Sequence variation in a minibinder against a Microbulbifer DUF411 protein

The surface covered by the binder, on a DUF411 domain-containing protein from Microbulbifer, comprised a helix bearing a phenylalanine and several basic residues, together with neighbouring loops and strands. The binder was 84 residues long. Nothing was measured experimentally: all structures and outcomes were computed.

Target sequence: MVVYKHPLCFCCKKWIRYLEEKGLDVQPISRMDMRGVKGHWHLPPGMTSCHTAVWRQQYVFEGHVPARYIRRFLLDPPPGALGLAVPGMPVGSPGMYDGKTFEPYTIYLLLRDGDYRYYTRVEAPE

Starting binder sequence: GEESDEKLEEALDKVADELEELFEEEGVNDNDFSAKVPVFDDGSLEFVFYVRGPEREELFEKIKEIVEKNLKGFKVRFIELVLQ

In silico complex, binder last:
Amino acid sequence: MVVYKHPLCFCCKKWIRYLEEKGLDVQPISRMDMRGVKGHWHLPPGMTSCHTAVWRQQYVFEGHVPARYIRRFLLDPPPGALGLAVPGMPVGSPGMYDGKTFEPYTIYLLLRDGDYRYYTRVEAPE
Amino acid sequence: GEESDEKLEEALDKVADELEELFEEEGVNDNDFSAKVPVFDDGSLEFVFYVRGPEREELFEKIKEIVEKNLKGFKVRFIELVLQ
């Protein structure tokens, strides 16, 4: 899986390490300008984060998506799905957790038509 | 061009690695730290670091040293710390 990130994105680097620890094969690619990557995949406004992960040029995982949901999605992708997104950088999401503070957050399903909808909610750190 | 973009991205990756080591040594939570690096048409750069928490002048001096060391072949206009 290729992960595009700005070189100085520390939470992105932590998320990459988290994925590697979970047994995912990750190739980081640094980009000073992320607009081309996000535009190529037609990511909806409001559904963007600090990094964009691309699985086999087929699916997008935008932001701090937990590995278990990446795997669940890949096992049974919903019809018309582009991928999953965690907008922003919720405190306590993978790569954002300091061991103390957790903010519940929503994972959204991205659709290839440019729409998005609810996928699941994360209520506790992993 | 694209070759100089790759060299800049590589240099900034080294800055990021060294900053992570510094933050671990100094007890800085990287959730409290972010950076922007505007690039101008003449190829010059600015570094704007955003930090939550108490001001740490000695930390900022170490950050500047890391940037300056790794960006020797680039024009850096300034390095600034912004407290949030």

Initially, the binder's first helix lay against target P7, L8, F10, K13, R17, S30, R31 and M32, with further contacts from its first strand and nearby loops. Each variant was compared with the template, the best design up to that point. Mutations always refer to the binder, and target residues are marked as such.

1. The E24A, D32K, F47L variant was predicted to bind more avidly than the starting design and became the template. Helix position 24 and loop position 32 made no steady contact before or after, while position 47, in the second strand, lost a marginal contact with target L8. The contacts did not explain the gain.

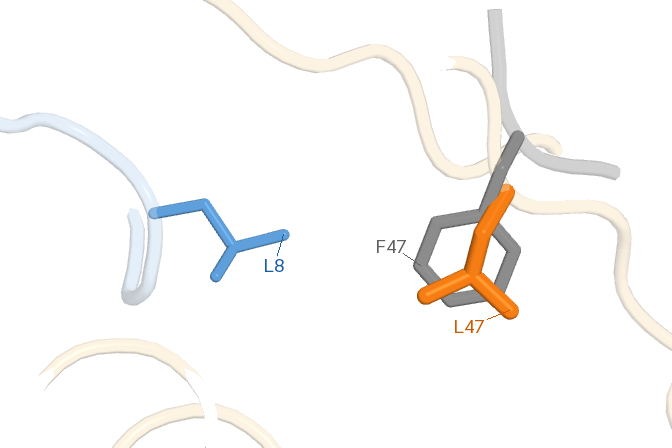
F47L near target L8, with the old side chain in gray, the new in orange and target residues in blue. Throughout, dashed lines are the polar contacts of just the one model drawn; the text follows the consensus of the predictions, so the two can differ.

2. E9R with F78A was predicted to give a worse binder. In the first helix, E9 had rested against target S30, R31 and M32, hydrogen bonding to the M32 backbone. Arginine bonded to the target S30 backbone instead and brought positive charge near target R31, a plausible source of repulsion. Strand position 78 stayed off the interface.

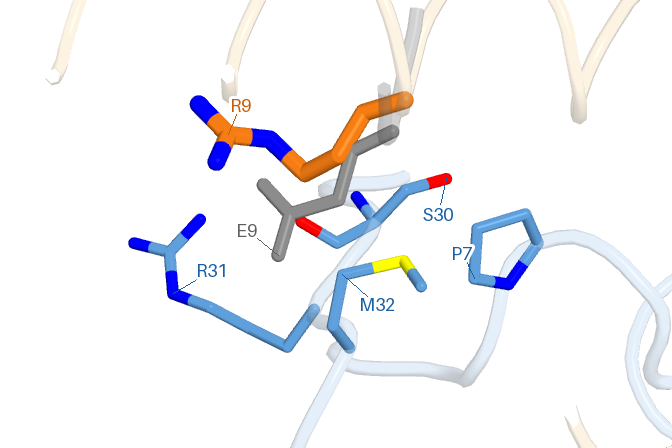
E9R with target P7, S30, R31 and M32.

3. The binder with L8G, E20D and D30L was expected to bind far less avidly than the template. Glycine removed the helix's contact from position 8 to target M32. D20 kept the salt bridges to target K13 and R17 but no longer reached F10, and loop residue L30 replaced a salt bridge to target K14 with packing. Lost nonpolar contact may have contributed.

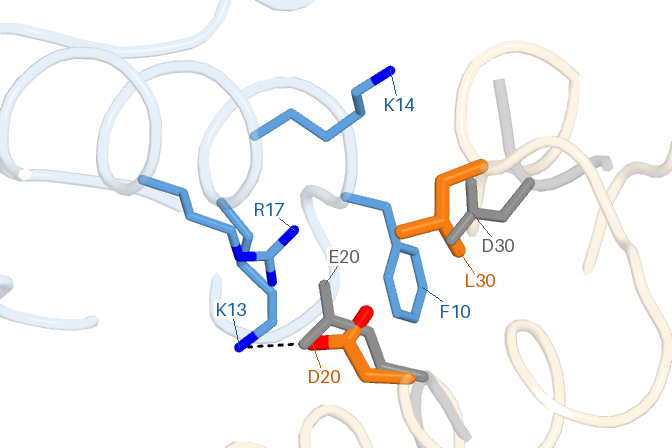
E20D and D30L with target F10, K13, K14 and R17.

4. With D5S and E9A, the binder ranked above the template in predicted binding, and both mutations were carried forward. S5 grazed target M32, which D5 had not steadily touched. A9 still lay against target S30 and M32, without the R31 contact or backbone hydrogen bond, so the glutamate's interactions appeared dispensable.

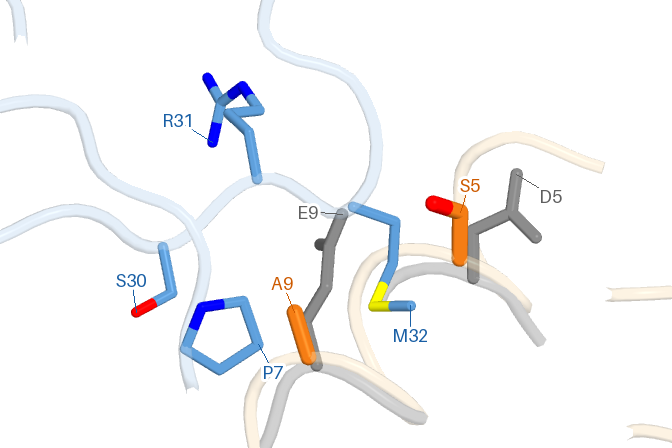
E9A and D5S with target P7, S30, R31 and M32.

5. After S5Y and V37A, predicted affinity held about level, and the template was retained. Tyrosine lay more fully against target M32, whereas loop position 37 went from packing there to only brushing target H6, L8 and M32. The effects may have cancelled, or both been small.

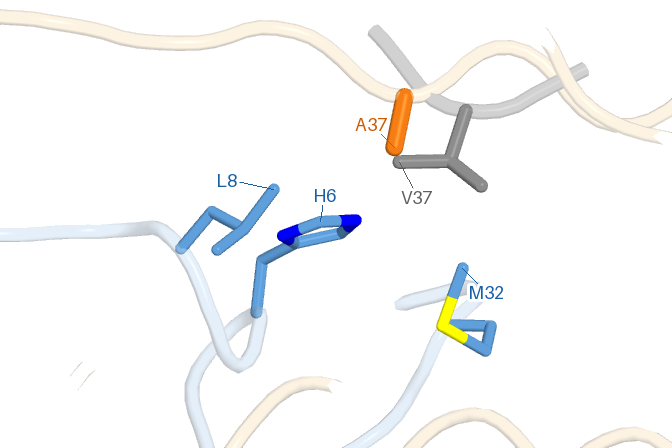
V37A with target H6, L8 and M32.

6. Relative to the template, N31S, F33V and G43E gave a much poorer predicted binder. Loop residue N31 lost its hydrogen bond to target K14, strand position 33 remained marginal, and position 43 made no steady contact. Binder F23 and D30 also came away from target F10, and A35 from target L8, suggesting a wider loosening.

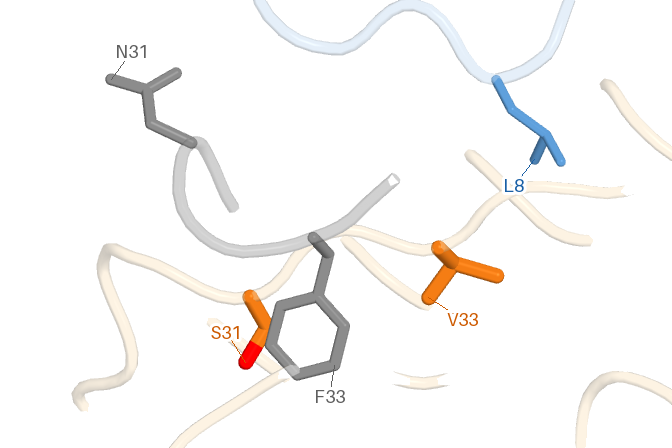
N31S and F33V near target L8, with the old binder laid onto the new pose.

7. The A9R, F23I variant was predicted to bind far less avidly than the template. Arginine kept alanine's contacts with target S30 and M32, but I23, further along the helix, lost the phenylalanine's contact with target F10. The salt bridge from binder D13 to target K5 also disappeared. Isoleucine may have been a poor substitute for an aromatic ring beside F10.

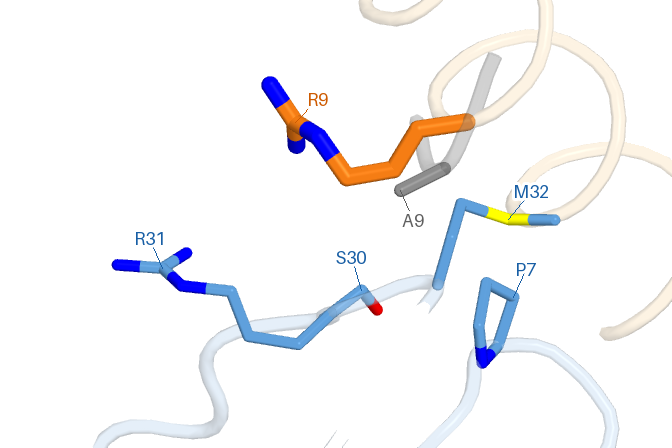
A9R with target P7, S30, R31 and M32.

8. A9R with N29D and F33V was modelled as probably a worse binder. R9 bonded to the target S30 backbone but sat near target R31, and D29, in the loop, approached target D98. These like-charge pairings may have outweighed the firmer contact of V33 with target F10.

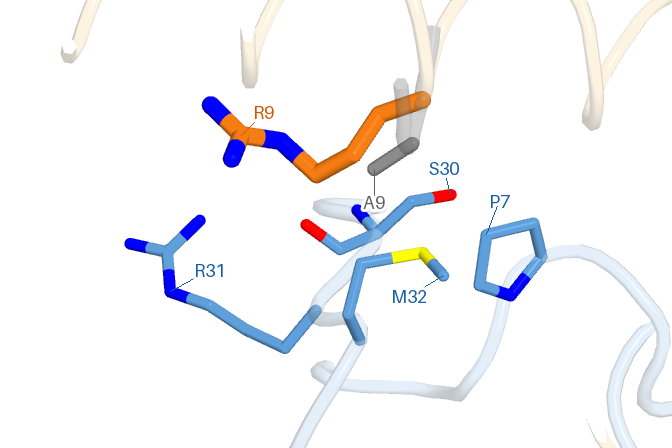
A9R beside target P7, S30, R31 and M32.

9. The binder carrying S5A, A9D and E20F was expected to bind much more weakly. Position 5 lost its light touch on target M32, and D9 traded packing for a hydrogen bond to that residue's backbone. F20 lay against target F10, K13 and K14, but could not form the glutamate's salt bridges to K13 and R17, a likely cost on this basic helix.

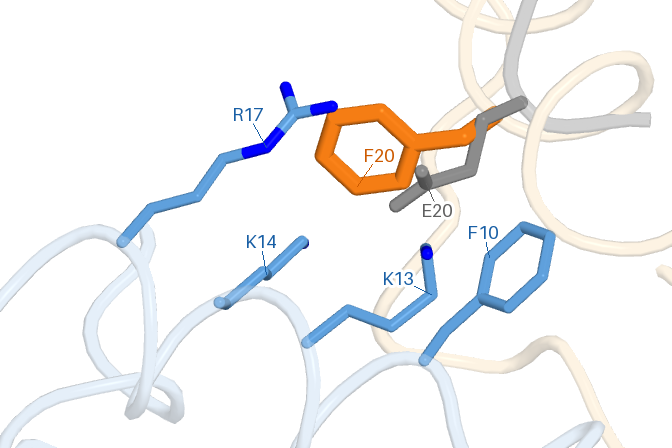
E20F with target F10, K13, K14 and R17.

10. With L8F, L12I and L19E, the binder ranked far below the template in predicted binding. No reliable pose emerged, so the new contacts were unknown. The original helix leucines had covered target M32 (position 8), P7, L8 and M32 (position 12), and F10 (position 19). Reshaping this nonpolar face while adding a charge plausibly disrupted the fit.

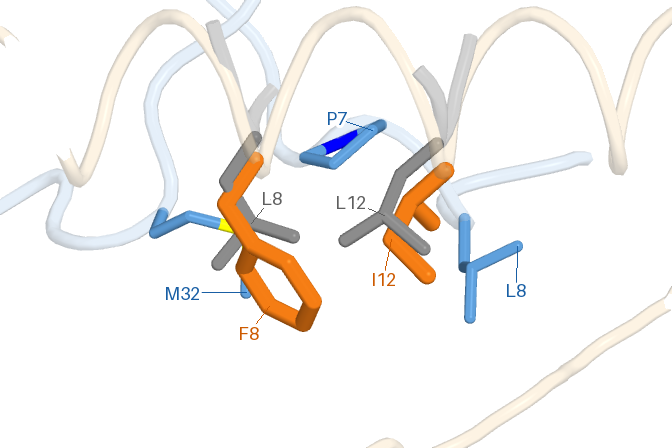
L12I and L8F with target P7, L8 and M32.

11. As a result of L8Q, E20F and V37W, predicted affinity fell sharply. Glutamine still met target M32, while W37 left it for target H6, P7 and L8. F20 touched target F10 and R17, again without salt bridges. The added aromatic surface apparently did not compensate for what was lost.

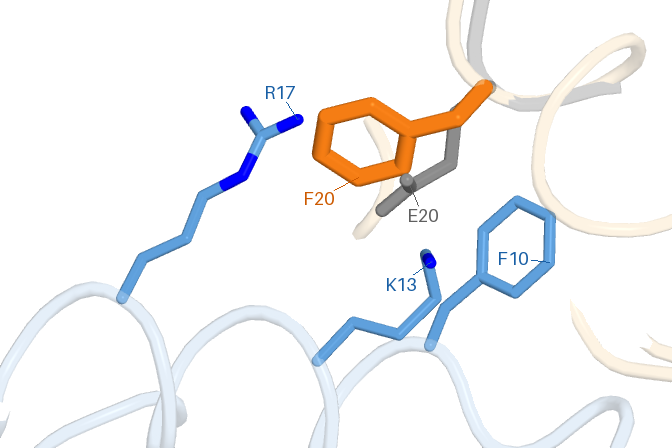
E20F with target F10, K13 and R17.

12. A9S and L12F made the design a far poorer binder in the predictions. Serine kept contact with target S30 but lost M32. F12 met the same target residues as leucine (P7, L8 and M32), yet binder D13 lost its salt bridge to target K5, and A16 its contact with target K13. The larger ring may have displaced the helix.

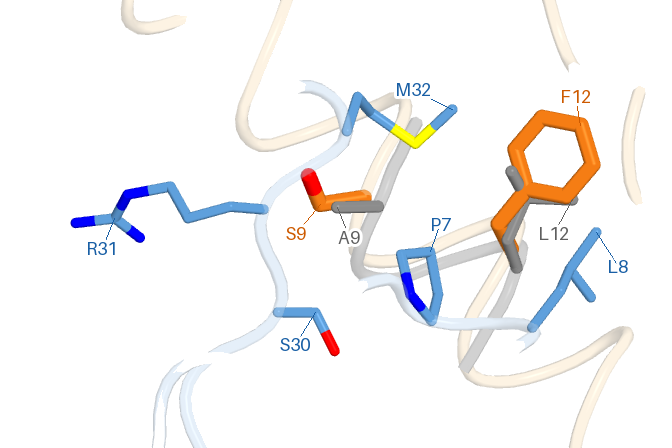
L12F and A9S with target P7, L8, S30, R31 and M32.

13. The D13K, D17G, E20Q variant was predicted to bind far less avidly, and its pose was uncertain. In the template helix, D13 had paired with target K5 and hydrogen bonded to S30, D17 with target K13, and E20 with target K13 and R17. Removing these acids presumably erased the charge complementarity, and glycine may also have destabilised the helix.

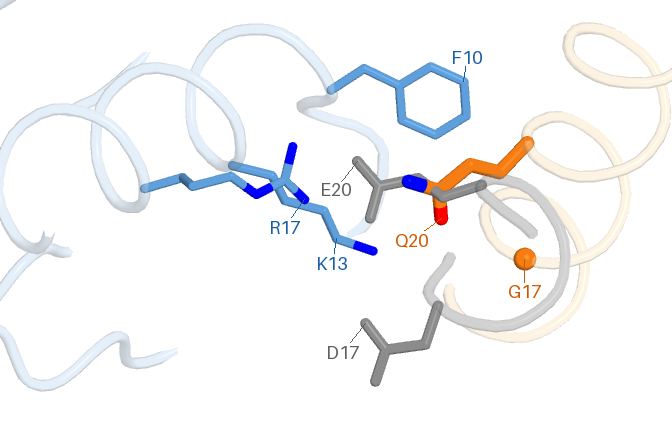
E20Q and D17G with target F10, K13 and R17.

14. A16D with V37G was computed to be a much worse binder, and could not be placed with confidence. A16 had sat against target K13, and V37 against target M32. Aspartate might seem suited to a neighbouring lysine, but there may have been too little room for it, while glycine removed the loop's nonpolar side chain.

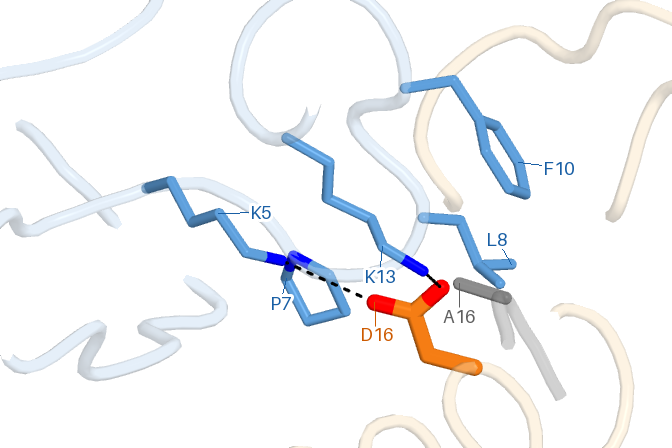
A16D with target K5, P7, L8, F10 and K13.

15. The binder with D30A and A35S was expected to bind more avidly and became the template. A30 kept the contact with target F10 but gave up the salt bridge to K14, and strand residue S35, like alanine, rested on target L8. Binder N29 took over from N31 in hydrogen bonding to target K14, while N31 met target C11 and bonded to its backbone. This rearrangement of the loop may have accounted for the gain.

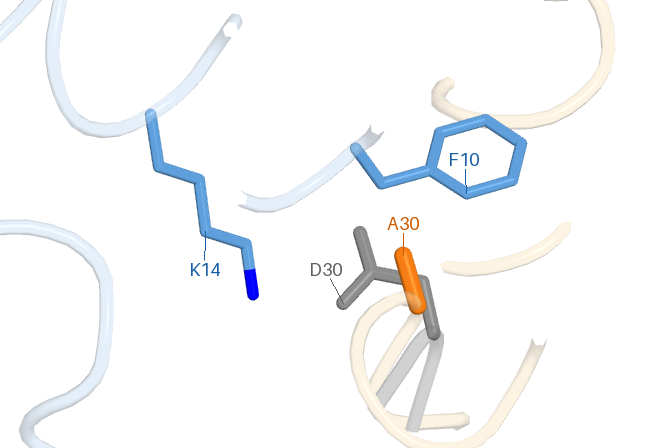
D30A with target F10 and K14.

16. With F33Y and L47F, predicted binding ranked below that of the template. Y33 only skimmed target F10, against which phenylalanine had packed. The restored F47 lay on target L8, but binder S35 lost its contact there, so the larger strand residue may merely have displaced another.

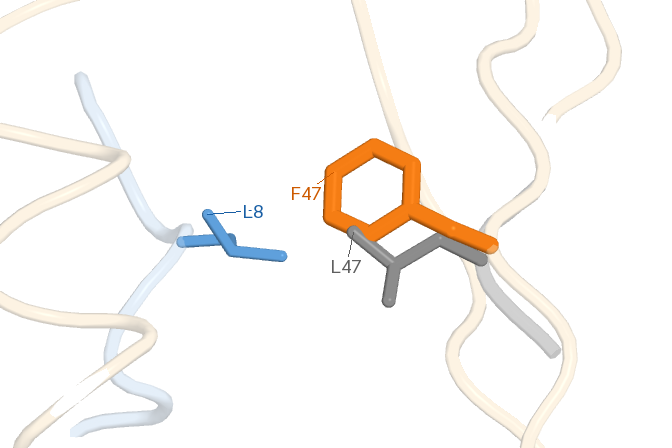
L47F with target L8.

17. Following L8S and F23P, computed affinity decreased greatly. Serine still touched target M32, but P23 lost target F10. Binder V15 left target L8, and the hydrogen bonds from N29 to target K14 and from N31 to target C11 disappeared. Proline, which lacks a backbone amide hydrogen, may have distorted the helix and adjoining loop.

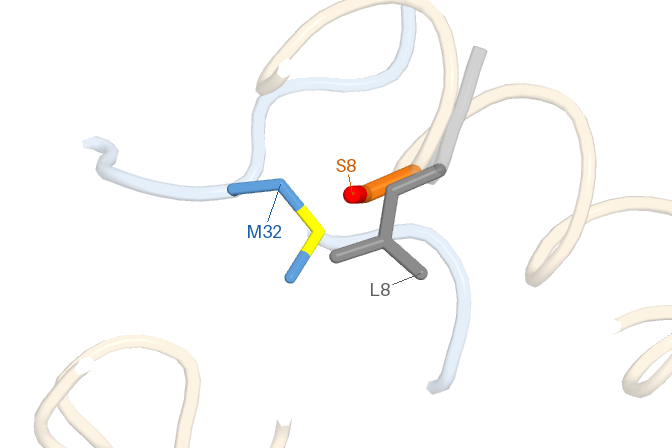
L8S with target M32.

18. Relative to the template, N29E and S35W yielded a poorer predicted binder. E29 lost the hydrogen bond to target K14 and formed no salt bridge in its place. W35 reached target H6 as well as L8, but binder L12 and V15 lost that leucine, suggesting that tryptophan crowded out the helix.

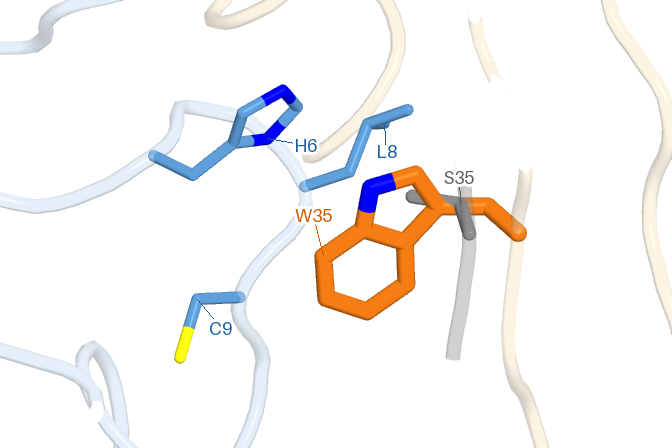
S35W with target H6, L8 and C9.

19. The D17Q, E20Y variant was predicted to bind less avidly than the template. Q17 reduced a salt bridge with target K13 to a hydrogen bond. Y20 lay against target F10, K13 and K14 without pairing with K13 or R17. Neutral side chains again seemed to suit this basic patch less well than acids.

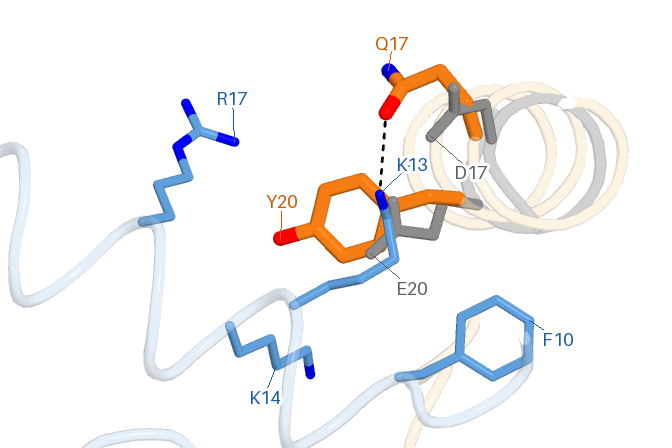
E20Y and D17Q with target F10, K13, K14 and R17.

The best design overall was variant 15, which carried D5S, E9A, E24A, D30A, D32K, A35S and F47L. It was predicted to bind far better than the starting design, with a confidently modelled interface.

Final binder sequence: GEESSEKLAEALDKVADELEELFAEEGVNANKFSSKVPVFDDGSLELVFYVRGPEREELFEKIKEIVEKNLKGFKVRFIELVLQ

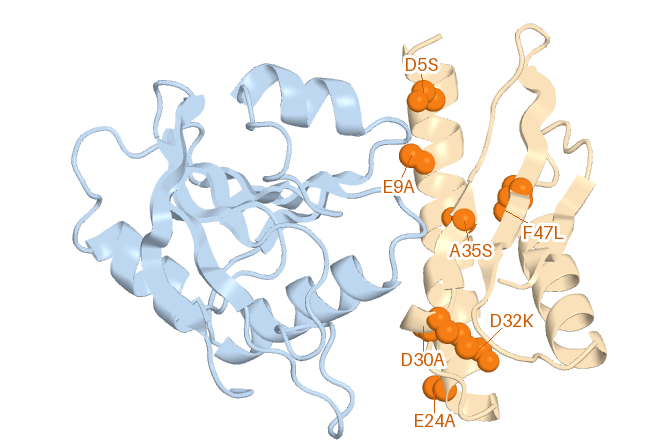
The final complex, with the target in pale blue, the binder in pale orange and side chains differing from the start as orange spheres.

Because mutations were always combined, the preferences of individual positions remained inferences. The predictions favored a nonpolar binder face, with L8, L12, V15 and V37 over the patch formed by target P7, L8 and M32, and with L19, F23 and F33 around target F10. Alongside it, they favored acids at binder positions 13, 17 and 20, facing target K5, K13 and R17; every variant that replaced E20 fared worse. Small residues were preferred at binder positions 9, 16, 30 and 35, and asparagines at 29 and 31 supplied hydrogen bonds to target K14 and the backbone of C11 and G95. The predictions argued against arginine at position 9 near target R31, bulky aromatics at 12 or 35, loss of the helix's acids, and glycine or proline within that helix.